# Reading a minibinder's interface with an AbiEii/AbiGii family protein

The surface this binder covers is a patchwork of exposed hydrophobic side chains, arginines and aspartates, spread over helices, loops and strands. It belongs to a bacterial nucleotidyl transferase of the AbiEii/AbiGii toxin family, and the 71-residue binder meets it with its first and third helices.

Target sequence: MDRRQIDRFFKILGAEFNKEAEIILTGAAAGHIMGSKRPSMDIDFAIKLKKAGKPGWEELESAIRKAIAETGIQVNYAEDIDKWGMITLLDYENNTKFYKKYGNLTLRVLSPAFWSIGKVTRFLDPDIKDMIQVFRKTKLSPIKLAKVWGRALRESPRSMVLTRFRRQVESFFDSYGKRIWGSSFNSTKAIRQFHKSADIEK

Starting binder: SSDEAILESVAEEALAAARSPDPREALQKVARKFKALSPNLSSPLRSRIFYLISFYFRGLGLSFRFRGWRR

All structures and effects on binding described here are computed, not measured. Each step makes one or two replacements in the binder and compares the result with the current lead, the best design so far.

## Step 1: L15Q and R48F

Problem: What happens when helix 1 takes the polar replacement L15Q and helix 3 the aromatic R48F?

Solution: The variant is expected to be a weaker binder. Q15 trades leucine's packing against target R164 for hydrogen bonds to target Q168 and the R122 backbone. F48 cannot make arginine's hydrogen bond to the target's K83 backbone and finds no lasting partner. Binder L7 and F55 also lose packing. Either replacement could be responsible, and the starting design remains the current lead.

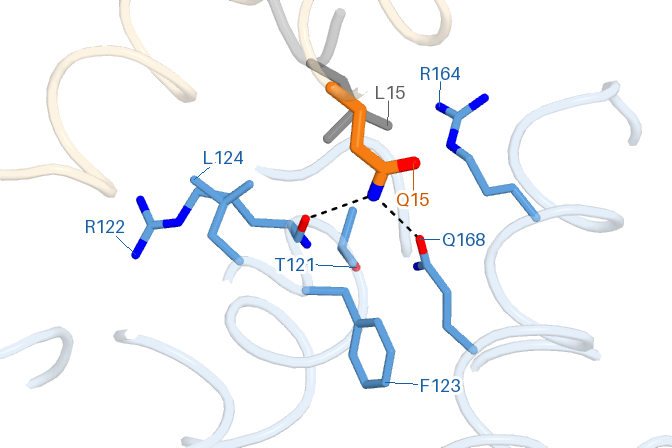
L15Q near target R122, R164 and Q168, with the old side chain gray, the new one orange and target residues blue. Throughout, dashed lines are the polar contacts of just the one model drawn; the text counts only contacts that most of the models share.

## Step 2: L7Y and R71Y

Problem: How does the binder respond to two tyrosines, L7Y in helix 1 and R71Y at its tail?

Solution: A much weaker binder is expected, and its placement on the target is uncertain. Binder L7 rests against target M86, whereas R71 has no regular contact. Tyrosine may fit poorly beside the methionine, but there is no reliable pose to confirm it.

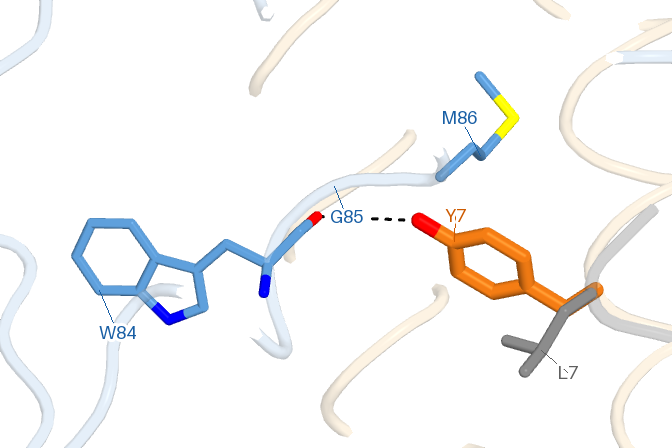
L7Y beside target W84, G85 and M86.

## Step 3: Y51F and G59M

Problem: In helix 3, Y51F removes a hydroxyl and G59M adds a side chain. What follows?

Solution: This pair is expected to be a far weaker binder, with no dependable bound arrangement. In the current lead, Y51 lies against target W84, and G59 grazes target R38, R122, L124, P126 and D127. Methionine might crowd that space, though the two effects cannot be separated here.

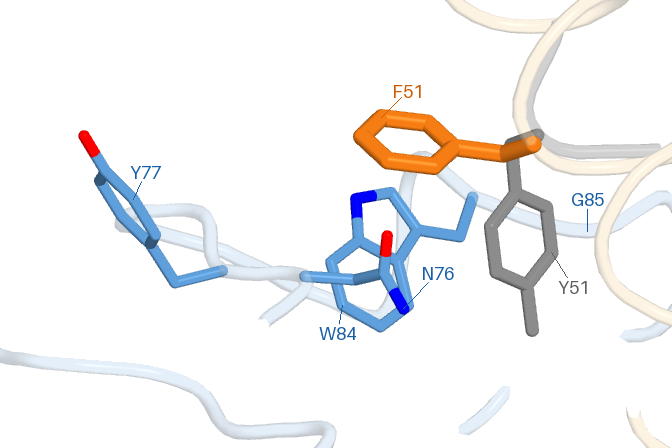
Y51F, overlaid on the earlier design's pose, with target N76, Y77, W84 and G85.

## Step 4: A18N

Problem: What does A18N, a larger and more polar residue in helix 1, do by itself?

Solution: It is expected to make a much weaker binder, whose position cannot be predicted with confidence. Binder A18 presses its methyl group against target L124. A leucine offers an amide no hydrogen-bonding partner, so the spot probably suits something small and nonpolar.

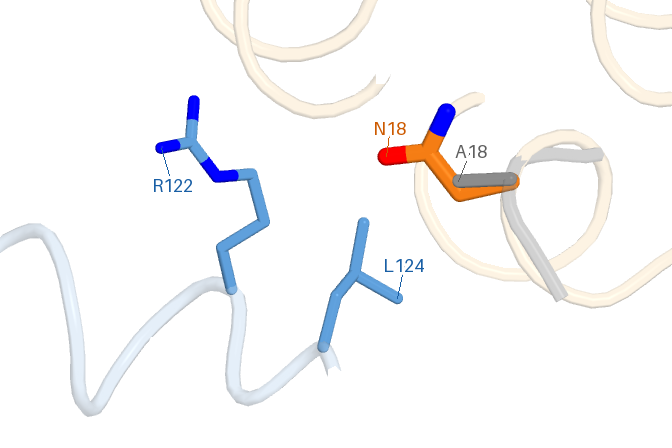
A18N next to target R122 and L124.

## Step 5: Y51F and L60Y

Problem: How does Y51F fare alongside L60Y, also in helix 3?

Solution: The prediction is for a weaker binder. F51 only brushes target W84, while Y60 keeps leucine's contact with target L124 and reaches P126 too. The bulkier ring may shift the helix; in any case, the added contact does not bring a net gain.

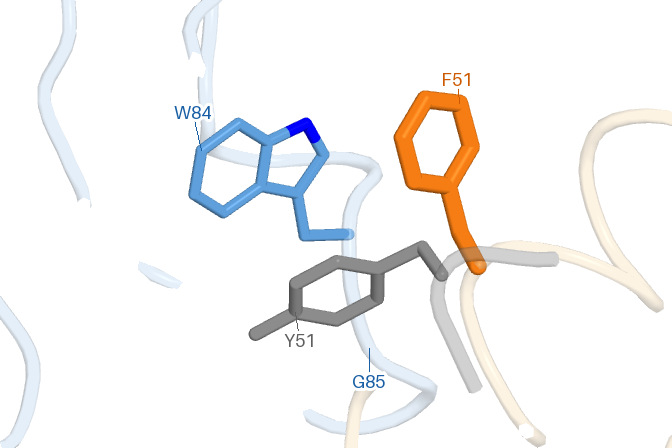
Y51F with target W84 and G85.

## Step 6: L15H

Problem: What is the effect of putting a polar ring into helix 1 with L15H?

Solution: The design is expected to be a stronger binder. H15 still packs against target R164 and now hydrogen-bonds to it as well, a combination leucine cannot offer. Binder R19, one turn along, gains hydrogen bonds to the backbone of target R122 and F123 and settles against L124. This variant becomes the current lead.

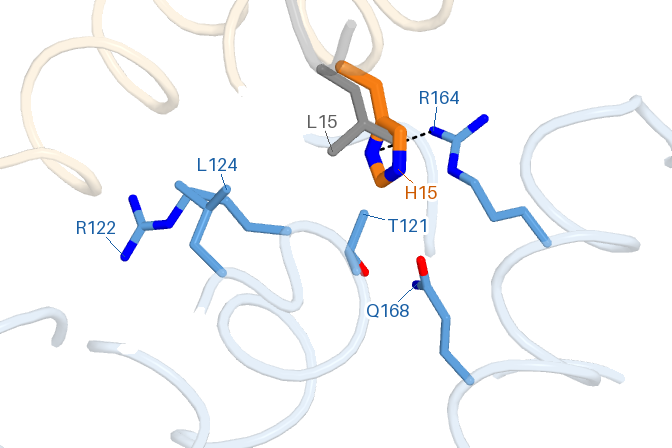
L15H among target R122, L124, R164 and Q168.

## Step 7: E12M and R19H

Problem: E12M and R19H remove opposite charges from helix 1. How does the design do?

Solution: Together they are expected to give a stronger binder. M12 gives up glutamate's salt bridge with target R164 but packs against V161 as well as M160. H19 keeps the hydrogen bond to the target's R122 backbone, loses the one to F123, and rests on F123 and L124. Binder H15 now also leans on target R122.

Methionine plausibly suits the hydrophobic patch, and histidine brings less positive charge toward the target's arginines, but neither can be credited alone. Both join H15 in the current lead.

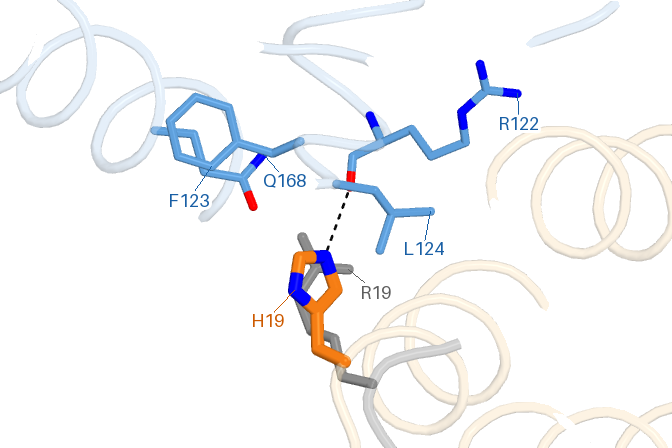
R19H with target R122, F123, L124 and Q168.

## Step 8: H15Y

Problem: What changes when H15Y enlarges the ring at position 15?

Solution: The variant is expected to be about as strong a binder. In the current lead, H15 packs against target R122 and R164 and hydrogen-bonds to Q168. Y15 keeps the R164 contact and that bond, while packing against Q168 in place of R122. Either polar ring seems to serve, and histidine stays.

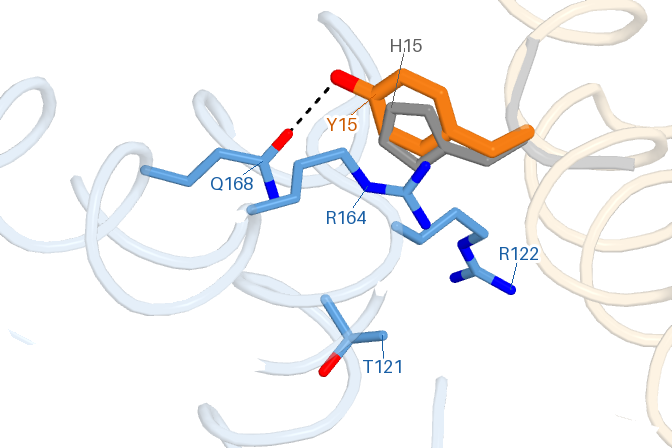
H15Y near target R122, R164 and Q168.

## Step 9: Y51R and L52I

Problem: Where do the neighboring helix 3 replacements Y51R and L52I leave the design?

Solution: Predicted binding is essentially unchanged. R51 packs against target W84 as tyrosine does, which fits arginine's ability to lie along aromatic rings. I52 skims target W84 and M86, remaining as peripheral as leucine. Neither is adopted.

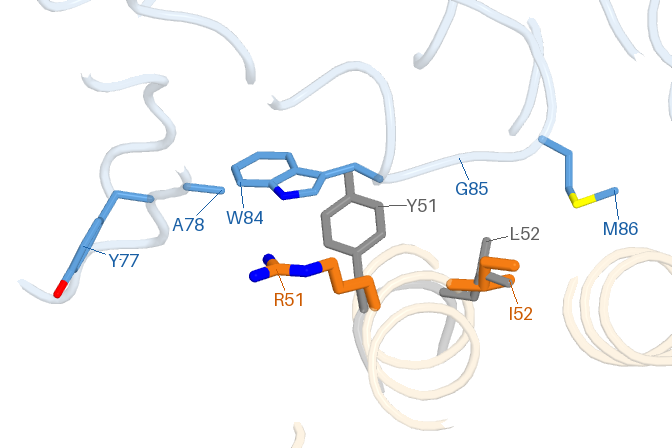
Y51R and L52I beside target W84, G85 and M86.

## Step 10: H15L

Problem: With M12 and H19 in place, what comes of restoring leucine through H15L?

Solution: A weaker binder is expected. L15 retains packing against target R164 but loses the R122 contact and the hydrogen bond to Q168. Binder M12 picks up contact with R164, apparently too little to compensate. A purely hydrophobic side chain seems a poorer match for these polar neighbors.

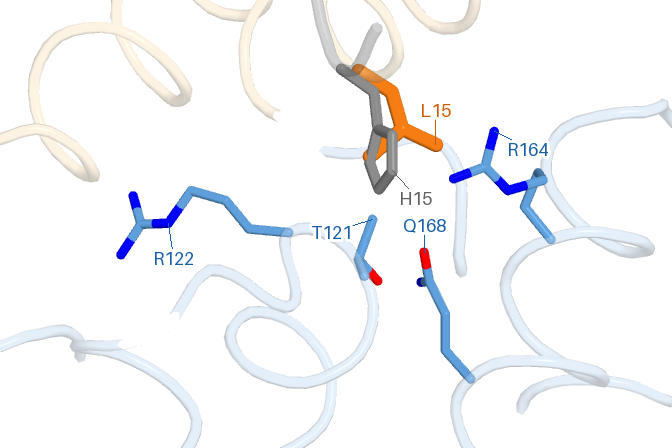
H15L with target R122, R164 and Q168.

## Step 11: E8V and Y51N

Problem: What results from two smaller side chains, E8V in helix 1 and Y51N in helix 3?

Solution: The design is expected to be neither a stronger nor a weaker binder. V8 still touches target S159 but loses glutamate's packing and hydrogen bond at M160, while N51 stays against target W84. Binder L52 gains target G85 and M86, and binder R58 gains N76 but loses its salt bridge to D42. These shifts may offset one another; the current lead stands.

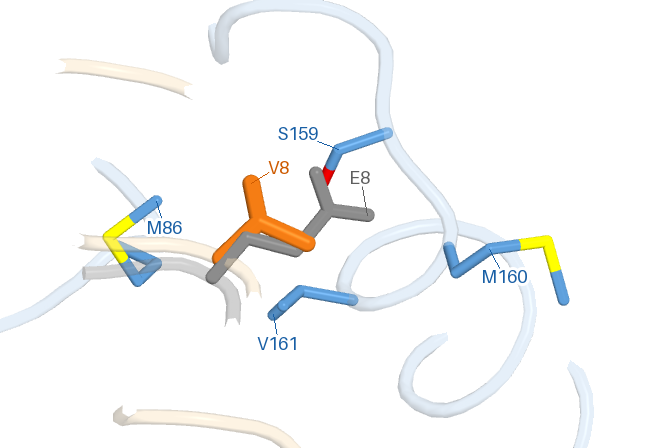
E8V near target S159, M160 and V161.

## Step 12: H15L and F55V

Problem: What happens when H15L is paired with F55V in helix 3?

Solution: This variant is expected to be a far weaker binder. L15 loses the same contacts as in step 10. V55 preserves a backbone hydrogen bond to target R122, but the ring's packing against G118 and R122 disappears, and binder L7 leaves target M86. The drop exceeds that from H15L alone, suggesting that the phenylalanine ring matters.

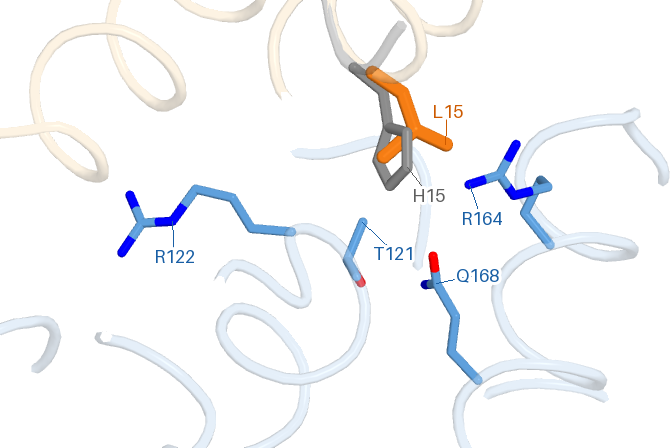
H15L amid target T121, R122, R164 and Q168.

## Step 13: M12W and H15E

Problem: How does helix 1 handle a large ring and a negative charge, M12W and H15E?

Solution: It is expected to yield a weaker binder. W12 packs against target M160 and R164, with a backbone hydrogen bond to the latter, but loses V161. E15 forms a salt bridge with target R164 while giving up R122 and Q168. Both side chains now converge on one arginine, perhaps at the cost of broader coverage.

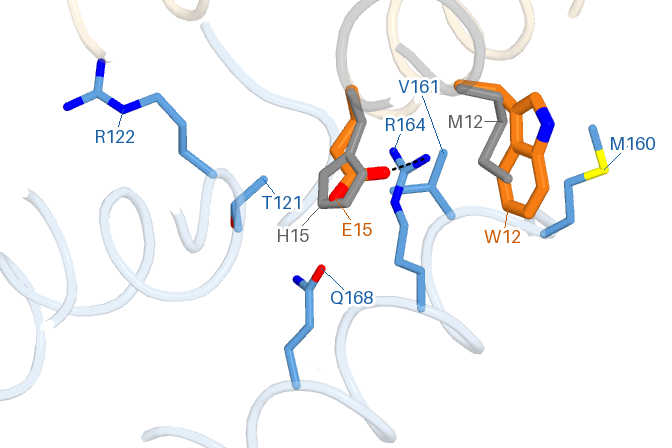
M12W and H15E with target R122, M160, V161, R164 and Q168.

## Step 14: Y51F

Problem: What does Y51F do on its own?

Solution: An equally strong binder, more or less, is expected. F51 packs against target W84 just as tyrosine does, so the hydroxyl appears dispensable. This casts suspicion on G59M and L60Y in steps 3 and 5, although those were made in the starting design. Y51 is retained.

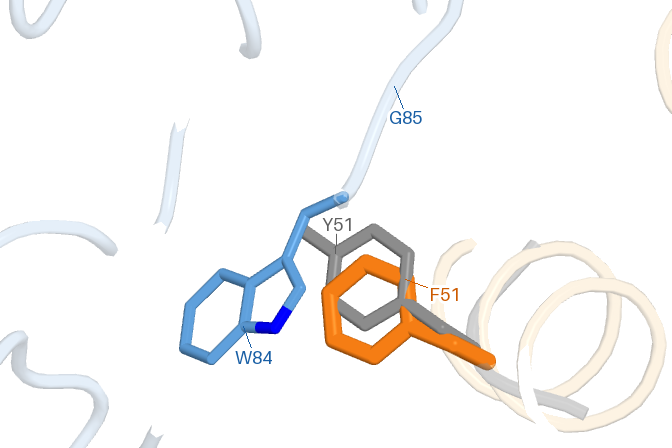
Y51F next to target W84 and G85.

## Step 15: H15E and R58S

Problem: What follows when H15E is combined with R58S in helix 3?

Solution: The result is expected to be a much weaker binder. E15 again pairs with target R164 at the expense of R122 and Q168. S58, short and uncharged, loses arginine's salt bridges to target D42 and D44, and binder E8 stops packing against target M160. Losing those bridges probably hurts, though neither replacement is tested alone.

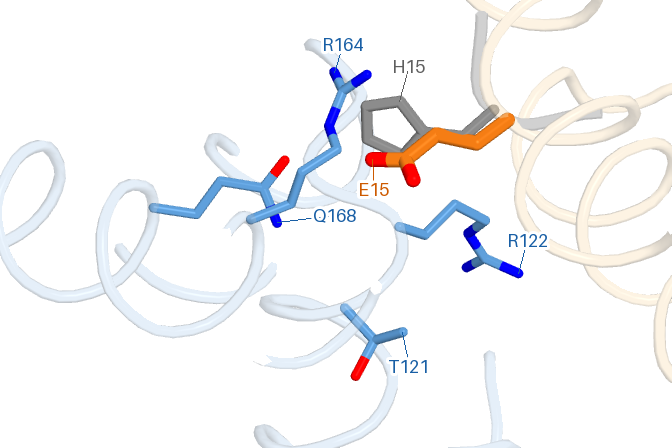
H15E beside target R122, R164 and Q168.

## What this target wants

The best design is the lead from step 7, carrying E12M, L15H and R19H. It is expected to be a far stronger binder than the starting design, and its interface is predicted with confidence.

Final binder: SSDEAILESVAMEAHAAAHSPDPREALQKVARKFKALSPNLSSPLRSRIFYLISFYFRGLGLSFRFRGWRR

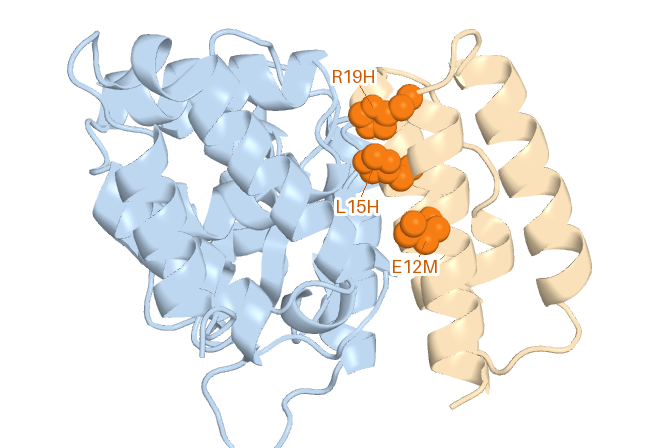
The final complex, with the target pale blue, the binder pale orange and the side chains that differ from the start as orange spheres.

In helix 1, the predictions favor a polar ring at binder position 15, histidine or tyrosine, that packs against target R164 and hydrogen-bonds to Q168. They favor small, nonpolar A18 against target L124 and, as a pair, M12 on target M160 and V161 with H19 on F123 and L124.

In helix 3, they support keeping aromatic F55 against target G118 and R122, and positively charged R58 by D42 and D44. Position 51 touches target W84 but appears to accept varied side chains. Binder L7, R48 and L60 supply further contacts, and every variant replacing one of them is predicted weaker, though each carries a second change.

The clearest things to avoid are asparagine at 18 and leucine at 15. Paired replacements also caution against bulk at 59 or 60, and against trading a broad fit for a single salt bridge to target R164.